Researcher: How does a binder grip a small hydrophobic patch set among acidic side chains and exposed loop backbone? That is the problem posed by this site on a KTSC domain-containing protein from Hyphomicrobiales.

The target sequence: MSARAAIVGVALVAASGSLSAETVDVKYRGPVDLVKFECTGELDSSVVKRVCYNAEHSYMLIRLKQTWYHYCEIDQGTVDALLAAESKGRFYNSNIKDSGTGGKFGCRDKPVPEF

The starting minibinder, 75 residues long: QPERRSAEEIARELRRVPGRSTLEFFIFLQRLPRRLGMSPEEVERLVRENAGRLSRRHERVLRSVLRQFRRRRRQ

This is the structural model for those sequences.
């Protein structure tokens, strides 16, 4: 009700909030629509900037600096641990990245969801 | 209409947090300031008053998100 709110704050940008579909270009896969994912906003990390996860397919997208990568057959617990980690970059390097896990979550030899 | 929730709806959502994954909780927290214009202190108070005892992982996530909010405020 208050007219004070959004109206007087003409400098504010939140005029009308509509959600738009968001597509990101994933390395070695191409464009992926994020509608099927639960995504964070920007993370407080120098390397791990955003995480999107589809729990039904155990499929994660992760933006490392400016590049999106994908990971397959990755469990919810690992994604949760990444988000709770004190250093997300160190956690990623040791527990998710192919070189740190021997390719445990790599998509090369795993089905990639078709959405 | 912008997508937003009243403070009472948010308090209700917070009472359901113990059953939510760490990812879901993280995303929920990150969206609060944009939807309600809340300060980090207001977010922490709302969570502490409504979500009950947090798990260790949820506690770490709350602290991480609040740290992020405080840094943005200092820019």
């Amino acid at each position: 009700m208050s007219a004070r709110a959004a109206i007087v704050g003409v400098a504010l940008v939140a005029a009308s909030g509509s959600l738009s579909a968001e597509t990101v270009d994933v390395k070695y896969r191409g464009p992926v629509d994020l509608v099927k994912f639960e995504c964070t906003g920007e993370l407080d990390s120098s390397v791990v900037k955003r995480v999107c996860y589809n729990a039904e397919h155990s499929y994660m997208l992760i933006r490392l600096k400016q590049t999106w990568y994908h990971y397959c057959e990755i469990d919810q617990g690992t994604v949760d641990a990444l988000l709770a980690a004190e250093s997300k970059g160190r956690f990623y390097n040791s527990n998710i990245k192919d070189s740190g896990t021997g390719g445990k979550f790599g998509c090369r030899d795993k089905p990639v969801p078709e959405f | 209409q912008p997508e937003r929730r009243s403070a009472e709806e948010i308090a209700r959502e917070l009472r359901r947090v113990p059953g939510r994954s760490t990812l879901e909780f993280f995303i929920f927290l990150q969206r609060l300031p944009r939807r309600l214009g809340m300060s980090p202190e207001e977010v922490e108070r709302l969570v502490r008053e409504n979500a009950g005892r947090l798990s260790r992982r949820h506690e770490r996530v709350l602290r991480s998100v609040l740290r992020q909010f405080r840094r943005r405020r200092r820019q």

Modeller: Every structure and binding outcome here comes from prediction, not measurement. On binder helix 2, Leu23 and Phe26 cover target Tyr53, Leu43 and Leu83, while Ile27 and Gln30 follow the target loop from Glu38 to Glu42. Binder helix 4 meets target Ala81, Ala84 and Asp44.

Researcher: With that design as the current lead, what about phenylalanine in place of the binder's Leu23?

Modeller: It is expected to hurt. The ring keeps leucine's contacts with target Tyr53 and Leu83, and the backbone still bonds to target Asp80. It also reaches target Glu38 and Val79, but the binder shifts, so the extra bulk may disturb the fit.

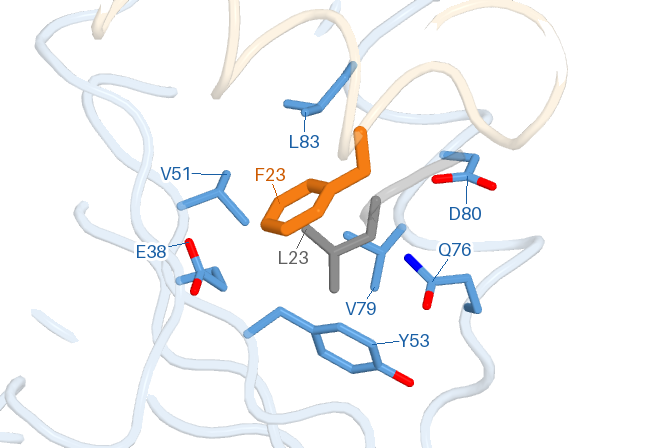
Phenylalanine (orange) in place of Leu23 (gray), with target residues including Tyr53, Val79 and Leu83 in blue. Only one of the repeated predictions is pictured each time, with dashes for its possible hydrogen bonds; the text counts only contacts that most of the models share.

Researcher: And arginine in place of Glu3, aspartate in place of Arg31 and alanine in place of Arg57?

Modeller: That mutant is also expected to hurt. In the current lead, Arg57 rests against target Ala81 and Ala84, Arg31 grazes target Cys39, and Glu3, on helix 1, has no lasting contact. The mutant cannot be placed reliably, and no single replacement can be blamed.

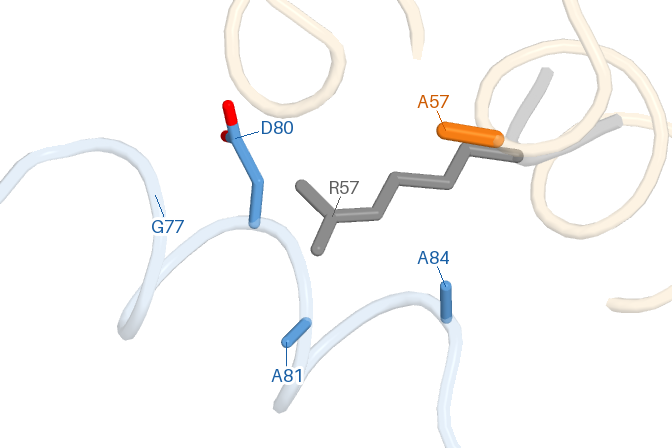
Alanine in place of Arg57, with target Asp80, Ala81 and Ala84.

Researcher: What about tryptophan in place of Glu3, leucine in place of Ile27 and serine in place of Gln30?

Modeller: Together they are expected to hurt badly. Ile27 lies along target Glu38, Cys39 and Thr40, and Gln30 hydrogen-bonds to the backbone of target Gly41 and Glu42. Serine may be too short for those bonds, though there is no dependable mutant complex to check.

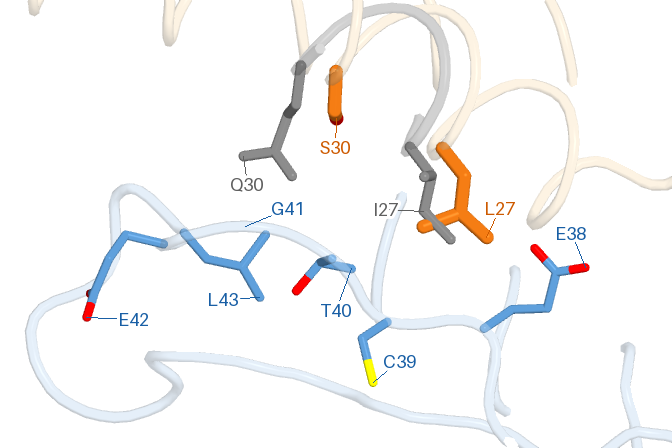
Leucine in place of Ile27 and serine in place of Gln30, with target Glu38 through Leu43.

Researcher: Serine in place of Pro2, with leucine in place of Arg31?

Modeller: The pair is expected to hurt a great deal. Pro2, on helix 1, has no regular target partner, and Arg31, on helix 2, only brushes target Cys39. These contacts do not explain why the mutant's placement becomes uncertain.

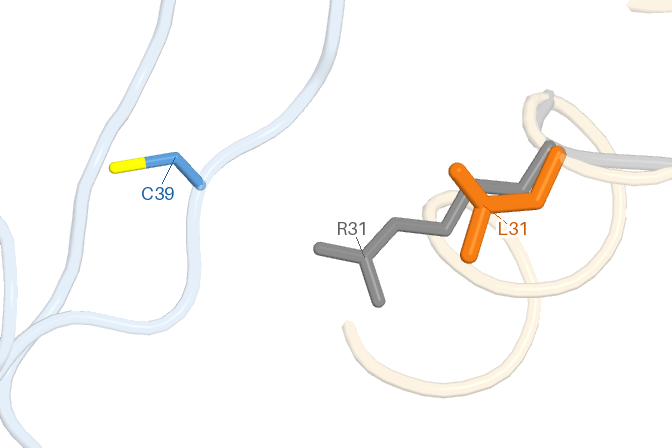
Leucine in place of Arg31, overlaid on the earlier pose, with target Cys39.

Researcher: Isoleucine in place of Glu3, and arginine in place of Ile27?

Modeller: This too is expected to hurt severely. No trustworthy complex emerges. A long, charged side chain may fit poorly where Ile27 meets target Cys39 and Thr40, even with target Glu38 nearby, but the helix 1 replacement could contribute.

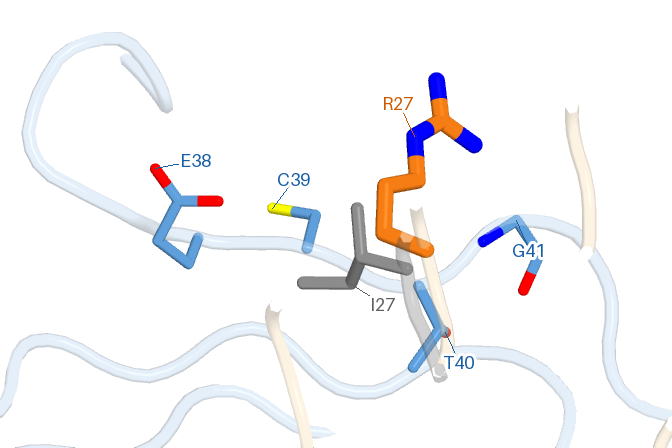
Arginine in place of Ile27, with target Glu38, Cys39 and Thr40.

Researcher: How about glutamate in place of both Gln30 and Arg57?

Modeller: That is expected to hurt. Glu30 keeps the bond to target Gly41 but loses the one to Glu42, and Glu57 leaves target Ala81 and scarcely reaches Ala84. The binder shifts, and its Arg72 takes over from Gln68 in bonding to target Glu42. The starting design remains the current lead.

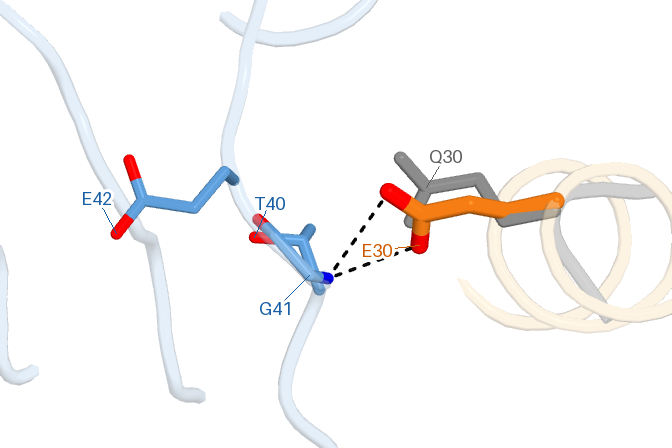
Glutamate in place of Gln30, with target Thr40, Gly41 and Glu42 and the old binder overlaid on the new pose.

Researcher: Alanine in place of Thr22, on helix 2?

Modeller: This replacement is expected to help greatly. Threonine rests against target Asp80, whereas alanine both touches it and offers a backbone hydrogen bond. The binder shifts, bringing its Arg57 against Asp80 too. The smaller side chain probably lets the carboxylate approach a free backbone NH at the start of the helix. This mutant becomes the current lead.

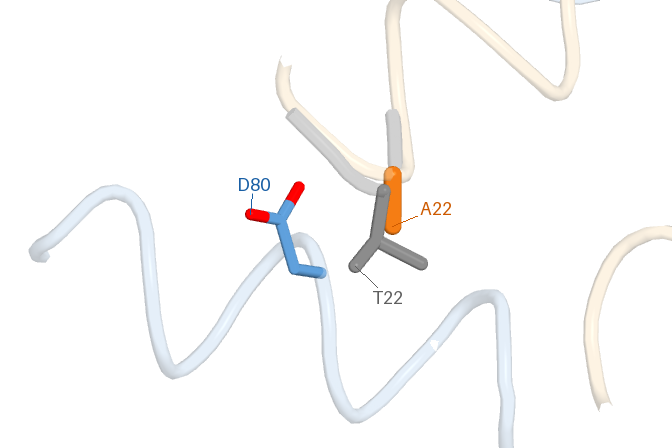
Alanine in place of Thr22, with target Asp80.

Researcher: On that background, glutamate in place of Gln30 and alanine in place of Arg34?

Modeller: Little change is expected, so neither is kept. Glu30 again holds target Gly41 and loses Glu42, while touching target Thr40. Ala34, on helix 2, gives up only a faint contact with target Ala15. Gains and losses may roughly cancel.

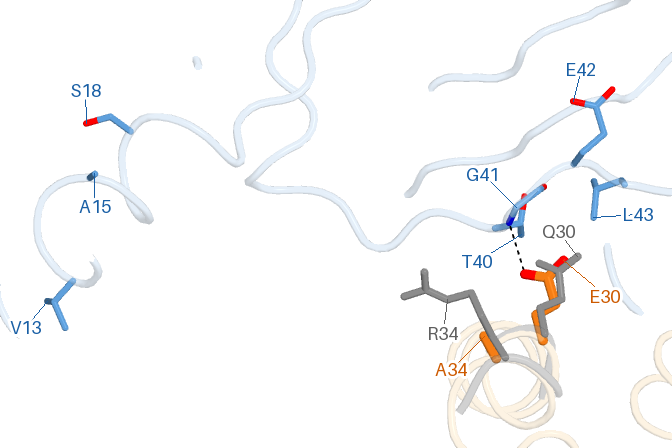
Glutamate in place of Gln30 and alanine in place of Arg34, with target Ala15, Thr40, Gly41 and Glu42.

Researcher: Tryptophan in place of Phe26, isoleucine in place of Ser64 and phenylalanine in place of Gln68?

Modeller: The combination is expected to hurt sharply. Phe26 sits against target Leu43 and Leu83, while on helix 4 Ser64 bonds to target Lys88 and Gln68 to the backbone of target Glu42. Tryptophan might crowd the patch, and the other new side chains cannot hydrogen-bond, but without a credible complex the cause stays open.

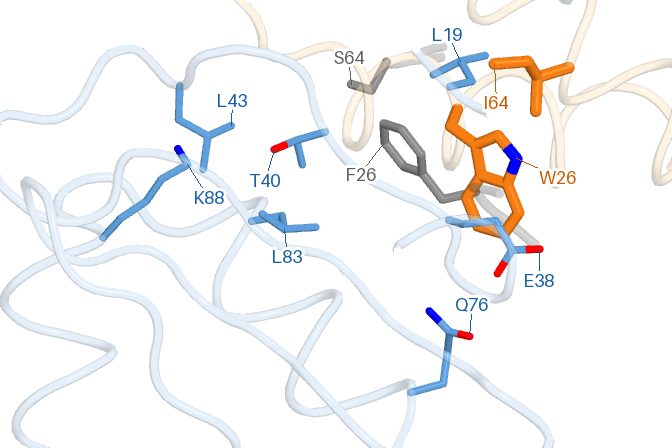
Tryptophan in place of Phe26 and isoleucine in place of Ser64, with target Leu43, Leu83 and Lys88.

Researcher: Lysine in place of Glu24, with isoleucine in place of Ser64?

Modeller: These are expected to help, and both enter the current lead. Glu24, on helix 2, has no steady partner, but lysine forms a salt bridge with target Glu38. Ile64 trades serine's bond to target Lys88 for nonpolar contact with target Ala84, and binder Arg63 gains a salt bridge to target Glu86. Charge pairing and packing may both contribute.

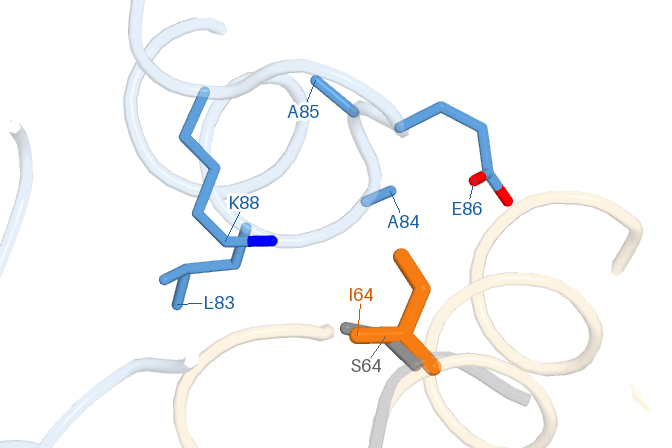
Isoleucine in place of Ser64, with target Ala84, Glu86 and Lys88.

Researcher: Histidine in place of Arg4?

Modeller: It is expected to be neutral, and is not carried forward. Neither side chain at this helix 1 position engages the target consistently.

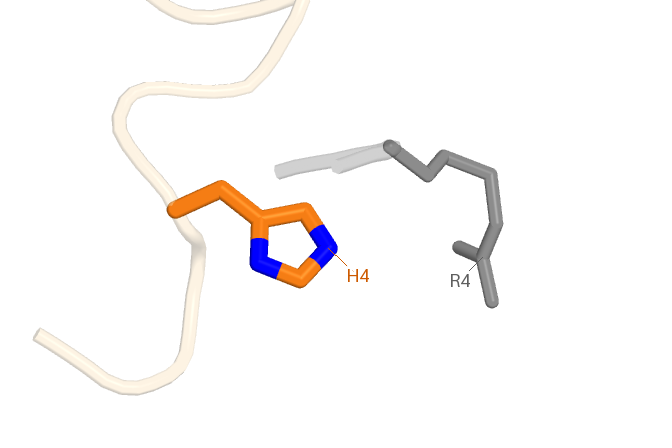
Histidine in place of Arg4, with the old binder overlaid on the new pose and no target residue near enough to draw.

Researcher: Asparagine in place of Gln30?

Modeller: Shortening this side chain is expected to hurt. Glutamine bonds to the backbone of target Gly41 and Glu42, while asparagine makes no lasting contact. The amide is the same, so the missing methylene probably leaves it out of reach.

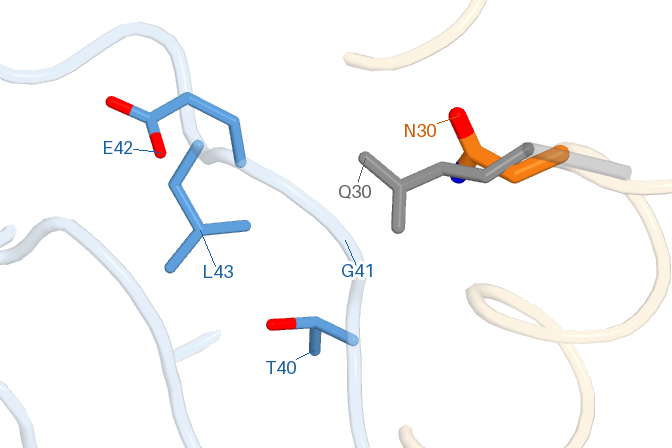
Asparagine in place of Gln30, with target Thr40 through Leu43.

Researcher: On helix 4, asparagine in place of Arg57, methionine in place of Val61 and lysine in place of Arg67?

Modeller: The three are expected to hurt greatly. Asn57 loses arginine's contacts with target Gly77, Asp80 and Ala81, and Lys67 loses the salt bridge to target Glu86 despite keeping the charge. Met61 spreads beyond target Ala84 onto Asp80 and Leu83. It may crowd helix 2, since binder Ala22 loses its bond to Asp80, Phe26 its contact with Leu83, and Lys24 its salt bridge.

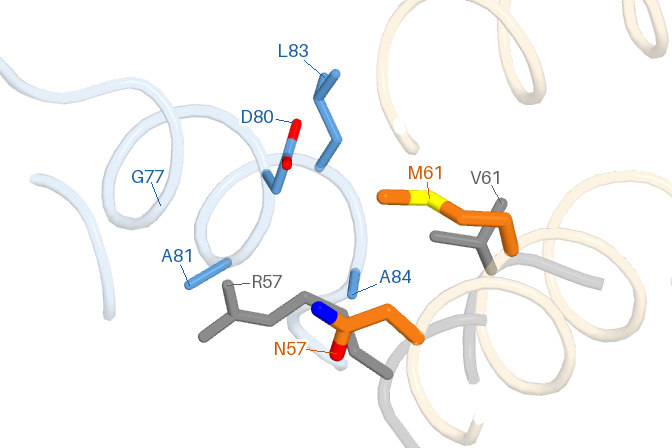
Asparagine in place of Arg57 and methionine in place of Val61, with target Asp80, Leu83 and Ala84.

Researcher: Glutamate in place of Gln30, methionine in place of Arg57 and alanine in place of Arg73?

Modeller: No real difference is expected, and the current lead stays. Glu30, as long as glutamine, still reaches target Gly41, though not Glu42. Met57 gives up the bond to target Gly77 but lies against target Ala81 and Ala84, plausible partners for a nonpolar chain. Binder position 73 stays off the interface.

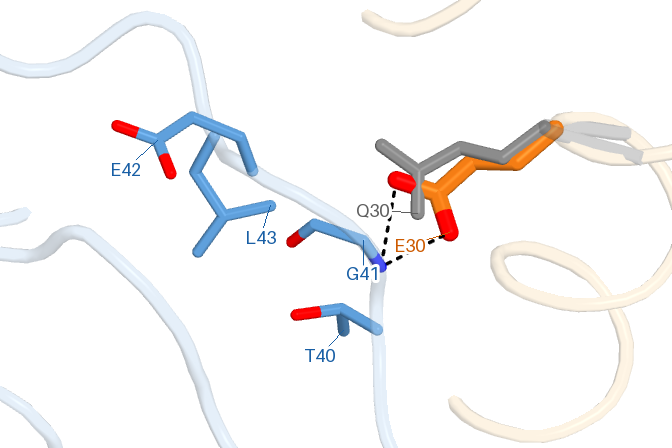
Glutamate in place of Gln30, with target Thr40, Gly41 and Glu42.

Researcher: Tyrosine in place of Leu23, serine in place of Gln30 and leucine in place of Ile64?

Modeller: This mutant is expected to hurt considerably, and its position on the target is unresolved. A ring beside target Tyr53 and a short side chain facing target Gly41 both echo earlier losses. Altered packing at target Ala84 could also matter.

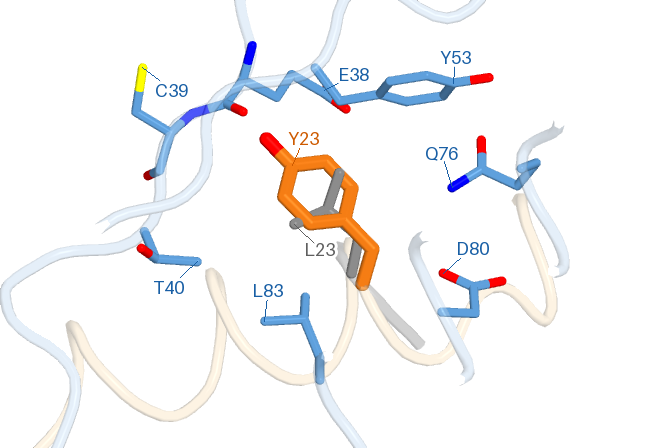
Tyrosine in place of Leu23, overlaid on the earlier pose, with target Tyr53, Asp80 and Leu83.

Researcher: Valine in place of Pro33, proline in place of Arg56 and glutamate in place of Arg57?

Modeller: Together they are expected to help, and all are kept. Binder positions 33 and 56 have no stable target contact before or after. Glu57 loses the bond to target Gly77 and touches target Ala84 and Asp80, the latter an unfavorable like charge. Meanwhile binder Arg34 gains contact with target Gly41 and a bond to the backbone of target Glu42. Removing proline from helix 2 may reposition Arg34, but no replacement can be credited alone.

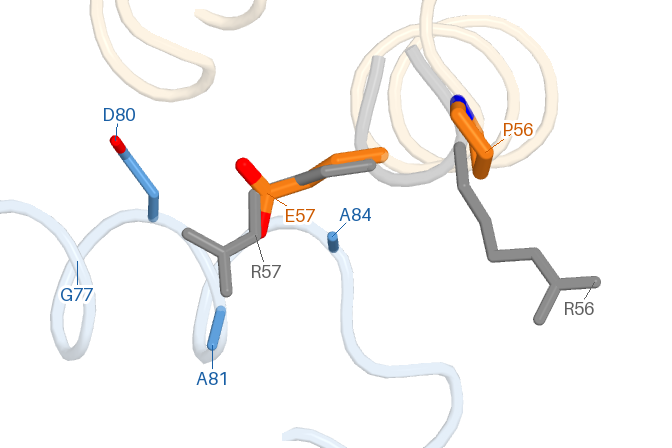
Glutamate in place of Arg57 and proline in place of Arg56, with target Gly77, Asp80, Ala81 and Ala84.

Researcher: Which design is best overall?

Modeller: That last mutant, with a confidently modelled interface and far better predicted binding than the start. It carries Ala22, Lys24, Val33, Pro56, Glu57 and Ile64.

Its sequence: QPERRSAEEIARELRRVPGRSALKFFIFLQRLVRRLGMSPEEVERLVRENAGRLSPEHERVLRIVLRQFRRRRRQ

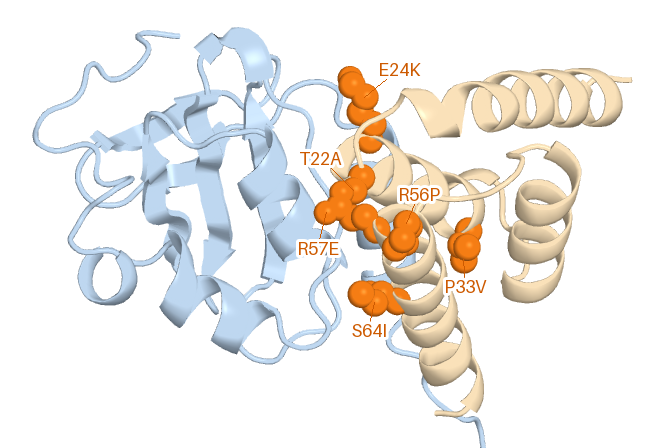
The final complex, with the target pale blue, the binder pale orange and side chains that differ from the start as orange spheres.

Researcher: So what does this target want from a binder?

Modeller: On helix 2, the predictions favor a small residue at 22, with the backbone there and at 23 bonding to target Asp80. They favor nonpolar Leu23, Phe26 and Ile27 over the hydrophobic patch and adjoining loop, and a polar side chain at 30 long enough to reach target Gly41. On helix 4, branched Val61 and Ile64 cover target Ala84, and Gln68 bonds to the loop backbone. Around the edge, the favored design pairs positive charges with acids: binder Lys24 with target Glu38, binder Arg63 and Arg67 with target Glu86, and binder Arg71 with target Asp44.

The predictions disfavor an aromatic ring at 23 and a shorter side chain at 30. Extra bulk at 26 or 61, arginine at 27 and loss of Arg31 also look risky, though that evidence comes only from combined replacements.